Antibody variants against a Meloidogyne CID domain-containing protein

The target is a CID domain-containing protein from Meloidogyne.

Target sequence: MVSASEAAEEYRAVLSDLSRNDKTQINLLTILAEDYASYSSEIVGVIEETLYKCSVPLKIVMLYVIDSIVKNVQITGGYRELFAKKIVDMIVHVFKEVDIS

Starting antibody Fv, numbered sequentially along each chain: VH: DVQLQESGPSLVKPSQTLSLTCSVTGDSVSSDVWSWIRKFPGNRLEYMGYVHDSRYFYYNPSLKSRISITRDTSKNQYYLDLNSVTTEDTATYYCANALGYYWGQGTLVTVSA VL: DIVLTQSPATLSVTPGNSVSLSCRASQSIGNGLHWYQQKSHESPRLLIKAASTLMSGIPSRFSGSGSGTDFTLSINSVETEDFGMYFCQQRYVALKTFGGGTKLEIK

In silico complex, binder last:
Amino acid sequence: MVSASEAAEEYRAVLSDLSRNDKTQINLLTILAEDYASYSSEIVGVIEETLYKCSVPLKIVMLYVIDSIVKNVQITGGYRELFAKKIVDMIVHVFKEVDIS
Amino acid sequence: DVQLQESGPSLVKPSQTLSLTCSVTGDSVSSDVWSWIRKFPGNRLEYMGYVHDSRYFYYNPSLKSRISITRDTSKNQYYLDLNSVTTEDTATYYCANALGYYWGQGTLVTVSA
Amino acid sequence: DIVLTQSPATLSVTPGNSVSLSCRASQSIGNGLHWYQQKSHESPRLLIKAASTLMSGIPSRFSGSGSGTDFTLSINSVETEDFGMYFCQQRYVALKTFGGGTKLEIK
Repeated sequence: MVSASEAAEEYRAVLSDLSRNDKTQINLLTILAEDYASYSSEIVGVIEETLYKCSVPLKIVMLYVIDSIVKNVQITGGYRELFAKKIVDMIVHVFKEVDIS
Repeated sequence: DVQLQESGPSLVKPSQTLSLTCSVTGDSVSSDVWSWIRKFPGNRLEYMGYVHDSRYFYYNPSLKSRISITRDTSKNQYYLDLNSVTTEDTATYYCANALGYYWGQGTLVTVSA
Repeated sequence: DIVLTQSPATLSVTPGNSVSLSCRASQSIGNGLHWYQQKSHESPRLLIKAASTLMSGIPSRFSGSGSGTDFTLSINSVETEDFGMYFCQQRYVALKTFGGGTKLEIK
């Protein structure tokens, strides 16, 4: 059985390979989010951390990752609910970063 | 429209390797994550695994010593190799994208001496 | 492994009547359940994802409900093209597993 920290570390490693709007990598990240749906809090944490810390071009791609997960992984108490609490702050952050770049 | 088509032998002898091809049309094999599923006689379905690339894949633990799923972007195909088959591997084999939205028609493989 | 138990194994119905198919999970899977239809000599077709989300192109007479361990696929006013096998699949963990299926047949 995979632990929450092992799931988060695997997700972070796969996410670190995302460098552009890469459809198959976004689909892989979506499948992993589904595979680790029982650890959705931890996965959302990895995505949030990465979005704030990553380069400006990648921030927009991170929004595409979130969109893919929310559309394809509709698990009760999961990603849609968790991201809904955070998405406005995330979008505002991305817009501000794009404007000043 | 994404279309998937399985191909390969319909008869394989015990102890040999079962090798199947899934041809993808209407999208690039490099644009999704691809899986294999099989249906045994008696309608039992088994998820076999998926492939993204050589670094990122998943195999059903019951098969992990015998299974390999690979892809070839230049041919727009992905593959199943199942080693050391027995008659218990007789099934209809389906390719599908990993999210389960697109499926091939299936190909029956019989393992018999 | 997460075991999905579908019941009944066979369901005989006269077209026009409504039916419900059951899928029970051996542990809670939230709403991480898909429903597939498979007619004779065809590939599986995804009807419903995430317990209750109807896929595009699927008739509105199909609906899904449930969460946790108990799930239901309902077909309101069964049509002749609805006969065939129905499978549930859990996608809550990496090892996706399927139920044993329910055969829907004409009475």

All structures and binding effects here are computed rather than measured, so they may be mistaken.

1. Is the antibody predicted to bind the target better with light G32→R? Yes, better. Light G32, in CDR-L1, has no side chain and only grazes target I75. Arginine reaches across to form a salt bridge with target E34, lies against E34, V73 and I75, and hydrogen-bonds to the backbone of target Q74. Light Y92 also gains contact with target I75, although light N31 loses its hold on target Q74 and T76. A long, positive side chain seems to suit this space between an acidic helix residue and a loop. The variant replaces the starting design as the reference, the best design so far.

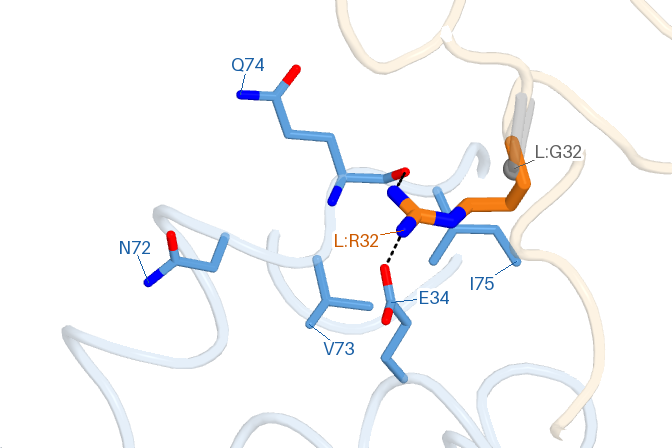
Light G32→R beside target E34, N72, V73, Q74 and I75, with the old residue in gray, the new side chain in orange and the target's residues in blue. Throughout, dashed lines are the polar contacts of just the one model drawn; the text counts only contacts that most of the models share.

2. Briefly, what does heavy L99→Y do to predicted binding? It impairs it severely. In the reference, heavy L99 of CDR-H3 rests against target I31 and N72. With tyrosine, the complex cannot be modelled reliably, so its new contacts are unknown. One possibility is that a large, rigid ring does not fit where the leucine does. The reference keeps leucine.

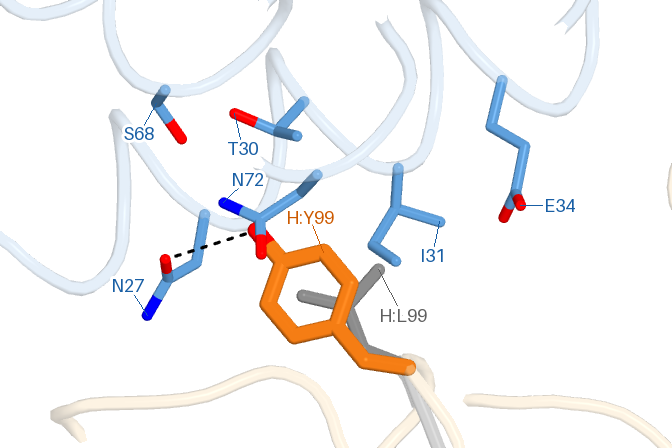
Heavy L99→Y, shown with target N27, T30, I31, E34, S68 and N72.

3. Is light N31→D tolerated without loss of predicted affinity? Yes, and the computed affinity even improves. In the reference, light N31 of CDR-L1 only packs against target I75. Aspartate keeps that contact, adds packing against target T76 and hydrogen-bonds to both its backbone and its side chain. This restores a grip on T76 that was lost when light R32 came in. A carboxylate is a good hydrogen-bond acceptor, which probably suits the backbone NH and hydroxyl of a threonine. The swap joins light R32 in the reference.

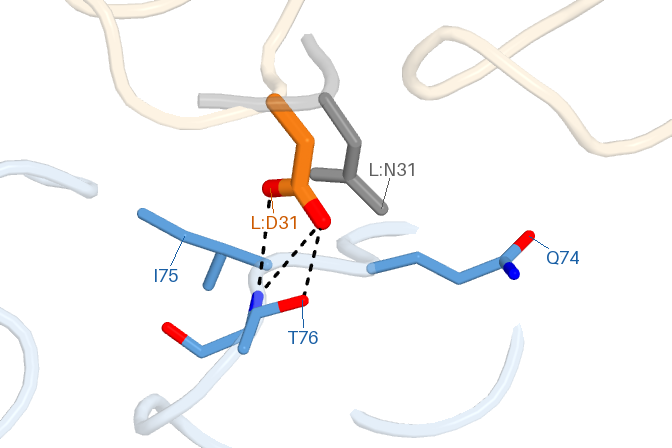
Light N31→D beside target Q74, I75 and T76.

4. Is the modelled effect of heavy L99→R + light R32→A on affinity enhancing, neutral or detrimental? Strongly detrimental. No dependable binding arrangement emerges. Alanine is too short to reproduce the salt bridge from light R32 to target E34, or its reach to the target loop at V73 to I75. Meanwhile, arginine at heavy 99 puts a charge where leucine meets the nonpolar target I31. Either change could do harm, and this variant cannot separate them. Neither is kept.

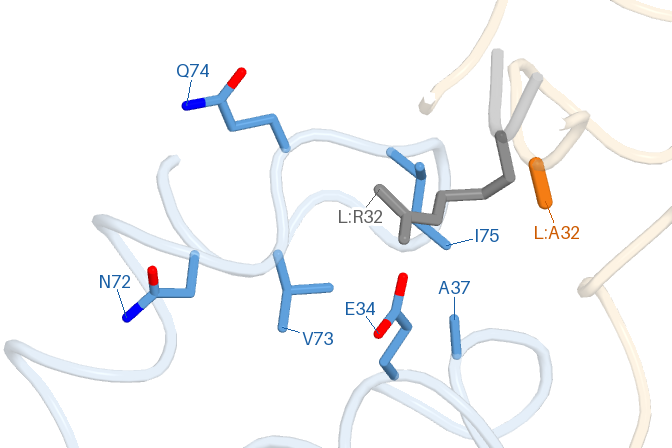
Light R32→A, shown with target E34, A37, N72, V73, Q74 and I75.

5. Does light R32→S make for better predicted binding? No, worse. Serine only brushes target A37 and I75. The salt bridge to target E34, the hydrogen bond to the Q74 backbone and the packing on V73 all disappear, and light Y92 loses contact with target I75. With both glycine and serine falling short of arginine, the position appears to reward reach and positive charge. Light R32 stays.

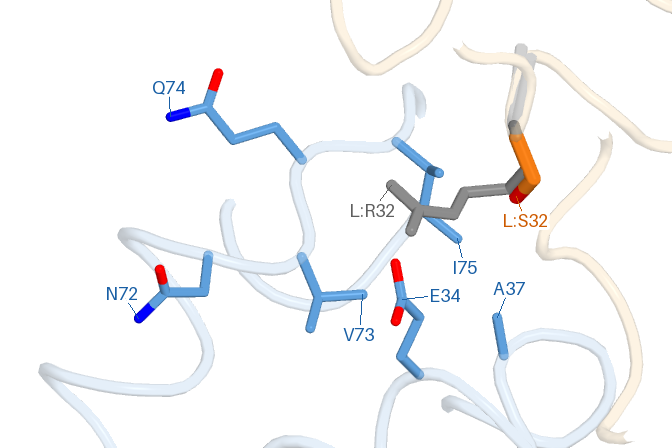
Light R32→S, shown with target E34, A37, N72, V73, Q74 and I75.

6. In short, how does heavy H52→F + heavy Y101→T affect computed binding? It impairs it greatly. In the reference, heavy H52 of CDR-H2 lies against target T24 and L28 and hydrogen-bonds to Q25, while heavy Y101 of CDR-H3 hydrogen-bonds to target N72. Phenylalanine has no polar group, and threonine's hydroxyl has much less reach than tyrosine's. The variant cannot be placed on the target with confidence, and the blame cannot be assigned to either swap alone. The reference is unchanged.

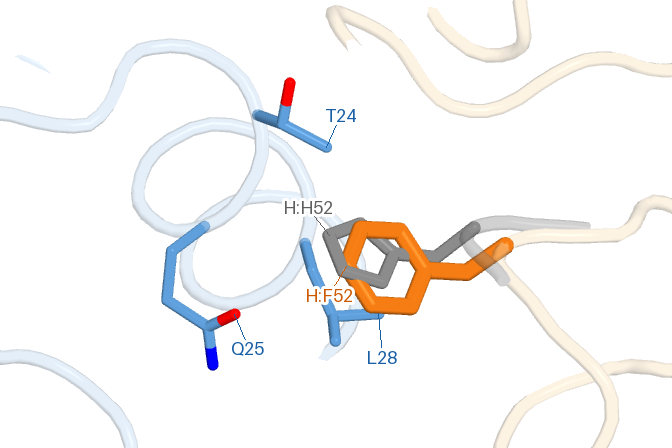
Heavy H52→F beside target T24, Q25 and L28.

7. Can the antibody take heavy D32→V without losing predicted affinity? No, much of it is expected to be lost. Heavy D32, in CDR-H1, hydrogen-bonds to target N27 and, through its own backbone, to target T24. Valine's side chain cannot form hydrogen bonds, and its branching might also alter the shape of the loop. These remain inferences, because the variant yields no trustworthy model of the complex. Aspartate is retained.

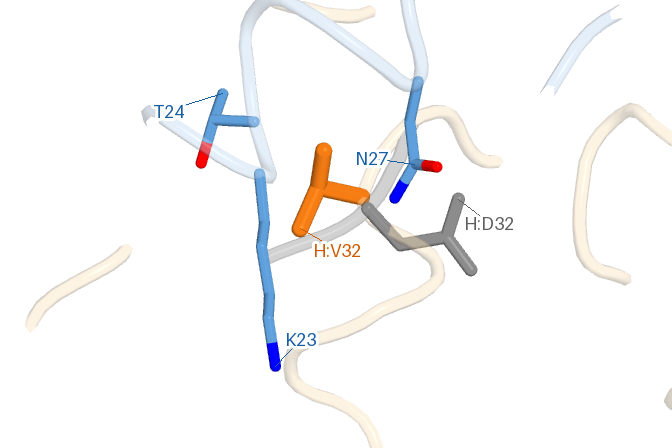
Heavy D32→V, shown with target K23, T24 and N27.

8. How does heavy L99→N rate for predicted affinity: enhancing, neutral or detrimental? Detrimental, by a wide margin. The leucine's packing against target I31 and N72 gives way to an uncertain arrangement with no contacts that can be relied on. Asparagine is close to leucine in size but polar, so excess bulk cannot be the whole story at this position. Taken with the tyrosine variant, the result suggests a need for a medium-sized, nonpolar side chain. Leucine stays in the reference.

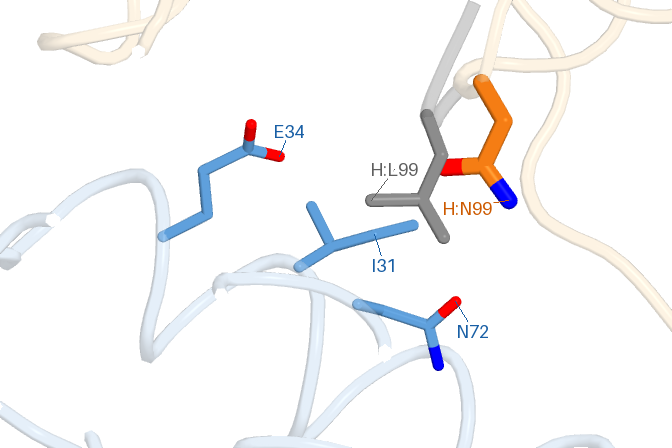
Heavy L99→N, shown with target I31, E34 and N72.

9. Is the target expected to be bound better with heavy S30→R + light R91→G? No, far worse. Heavy S30, in CDR-H1, has only a glancing contact with target T24, whereas light R91 of CDR-L3 packs against target E34 and forms a salt bridge with it. Glycine removes that side chain and makes the loop more flexible. This is a plausible cause, but the new heavy arginine may also contribute, and the modelled complex is too uncertain to tell. Both swaps are dropped.

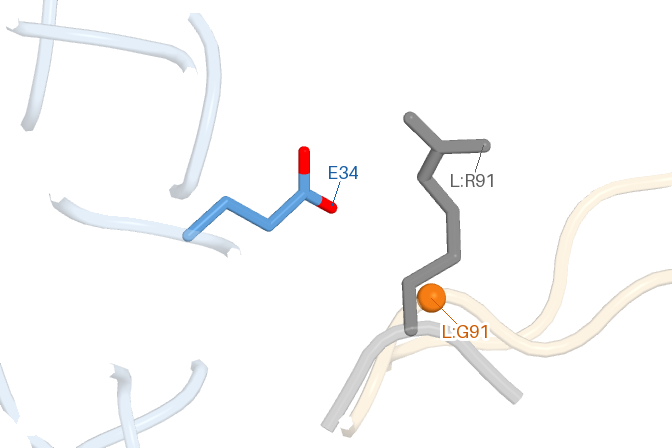
Light R91→G beside target E34.

10. Put briefly, what does heavy V33→I + heavy H52→Y mean for predicted binding? It impairs it sharply. Isoleucine, in CDR-H1, touches the same target residues as valine: N27, L28 and I31. Tyrosine keeps the histidine's packing on target T24 and L28 but lacks its hydrogen bond to Q25. Elsewhere, the backbone bond from heavy D32 to target T24 is lost, as is the packing of heavy Y56 on target D17 and of light T53 on target Q74. Enlarging both side chains around target L28 may nudge the surfaces out of register. The reference stands.

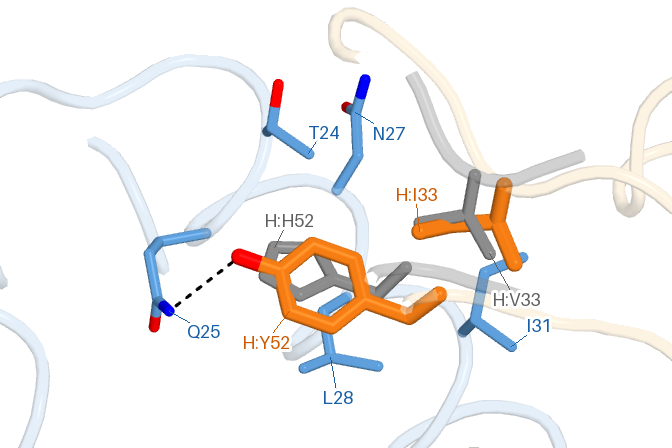
Heavy V33→I + heavy H52→Y, shown with target T24, Q25, N27, L28 and I31.

11. Is light K96→R tolerated with no loss of computed affinity? No, the predicted loss is large. Light K96, in CDR-L3, forms a salt bridge with target D35. Arginine preserves the positive charge, yet the antibody no longer settles into a credible position on the target. Charge alone is apparently not enough, and the broad, flat guanidinium group may not fit where lysine's small amino group does. Lysine is kept.

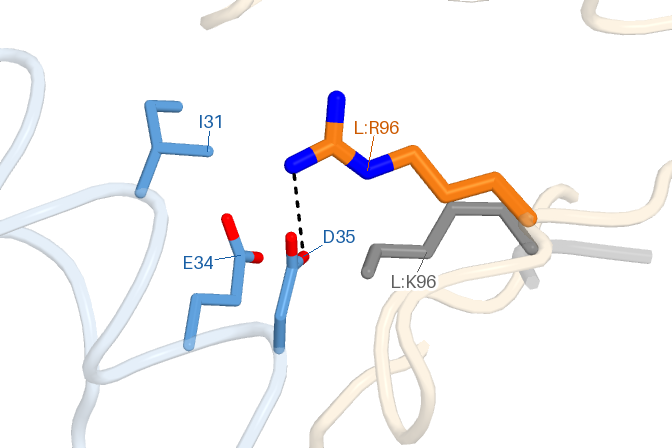
Light K96→R, shown with target I31, E34 and D35.

12. Would light V93→N be classed as enhancing, neutral or detrimental for modelled affinity? Strongly detrimental. At this CDR-L3 position, valine and asparagine alike make only marginal contact with target D35. Further away, light T53 stops packing against target Q74, and light Y92 against target I75. An indirect effect on the loop's shape is possible, but the contacts do not account for so large a drop. Valine remains.

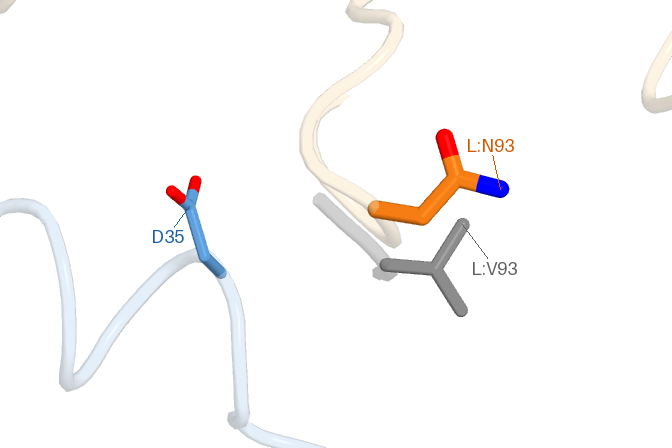
Light V93→N beside target D35.

13. Does the model have the antibody binding better with heavy S31→D + heavy H52→Y? Yes, better. Heavy S31, in CDR-H1, packs against target K23 and bonds through its backbone to target N27. Aspartate gives up the K23 contact, and its backbone bonds to both target N27 and T24, while heavy D32 loses its own backbone bond to T24. Tyrosine trades the histidine's hydrogen bond to target Q25 for packing across T24, Q25 and L28. Neither swap is tested alone, so the credit belongs to the pair. The same tyrosine appears in variant 10, which suggests that its value depends on its neighbors, perhaps on keeping the smaller valine at heavy 33. Both swaps enter the reference.

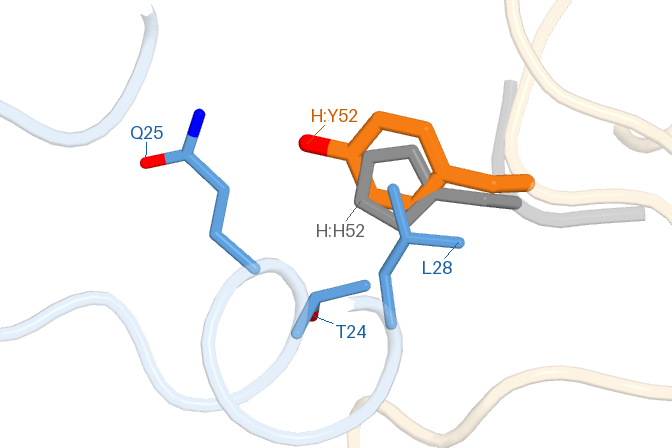
Heavy H52→Y beside target T24, Q25 and L28.

14. In brief, what is the predicted effect of heavy A98→N + light A94→G on binding? It impairs it heavily. Heavy A98 of CDR-H3 sits against target I31. Light A94 of CDR-L3 packs on target D35 and shares a backbone-to-backbone hydrogen bond with it. Asparagine may crowd the nonpolar I31 with a polar group, and glycine may loosen the loop that meets D35. With no reliable model of this complex, and both changes made at once, the cause stays open. Both alanines are retained.

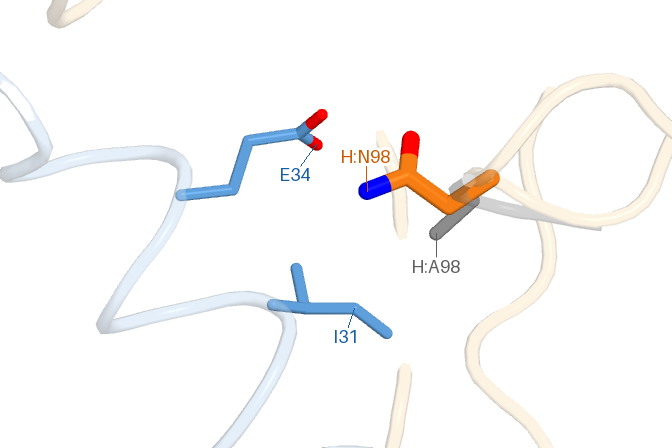
Heavy A98→N, with the variant laid onto the earlier design's pose, beside target I31 and E34.

15. Is predicted affinity preserved with light Y92→G? No, affinity is expected to fall. The ring of light Y92, in CDR-L3, lies against target S38 and I75, whereas glycine merely skims target D35. The backbone bond between light A94 and target D35 also disappears, and new packing of heavy Y101 against target N72 does not make up the difference. Tyrosine probably both covers the target surface and helps hold its own loop in place. The swap is not adopted.

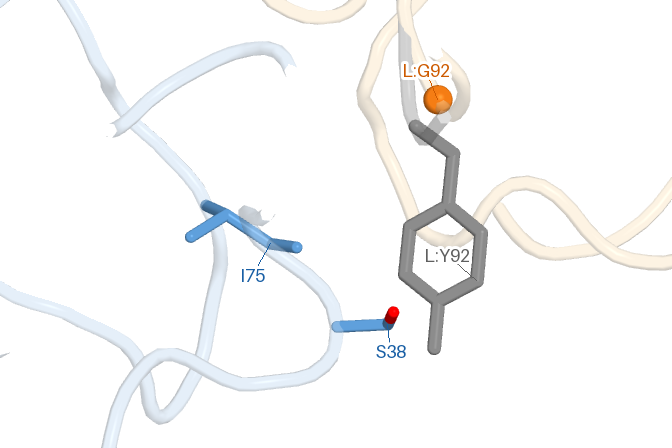
Light Y92→G, shown with target S38 and I75.

The best design overall is variant 13, which carries heavy S31→D + heavy H52→Y + light N31→D + light G32→R. It is predicted to bind far better than the starting antibody, and its interface is modelled with confidence.

Final sequence: VH: DVQLQESGPSLVKPSQTLSLTCSVTGDSVSDDVWSWIRKFPGNRLEYMGYVYDSRYFYYNPSLKSRISITRDTSKNQYYLDLNSVTTEDTATYYCANALGYYWGQGTLVTVSA VL: DIVLTQSPATLSVTPGNSVSLSCRASQSIGDRLHWYQQKSHESPRLLIKAASTLMSGIPSRFSGSGSGTDFTLSINSVETEDFGMYFCQQRYVALKTFGGGTKLEIK

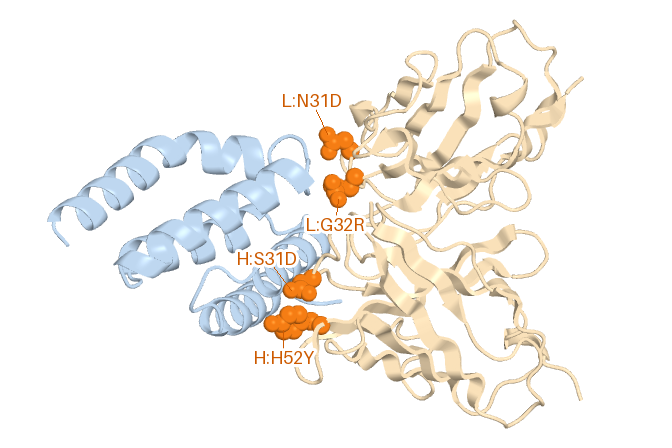
The whole final complex, with the target in pale blue, the antibody in pale orange and the side chains that differ from the start as orange spheres.

What does this target want from a binder? The predictions favor positive side chains facing its acidic E34 and D35, with arginines at light 32 and 91 and lysine at light 96. Along the target's loop, they favor an aspartate at light 31 to hydrogen-bond with T76, and a tyrosine at light 92 to cover I75 and nearby S38.

Around target I31, the predictions favor compact nonpolar residues: heavy V33, A98 and L99, with the clearest evidence for the leucine. Near target T24 to L28, they favor heavy D31 together with Y52, while keeping heavy D32. Heavy R55 and Y56 at target D17, and heavy Y50 at target D35, also support the modelled interface, though no variant tests them.

The predictions argue against shortening light R32, stripping the ring from light Y92, or putting a bulky or polar residue at heavy 99. They also warn against assuming that a modest change is safe, since arginine at light 96 and asparagine at the scarcely contacting light 93 both carry a large computed cost.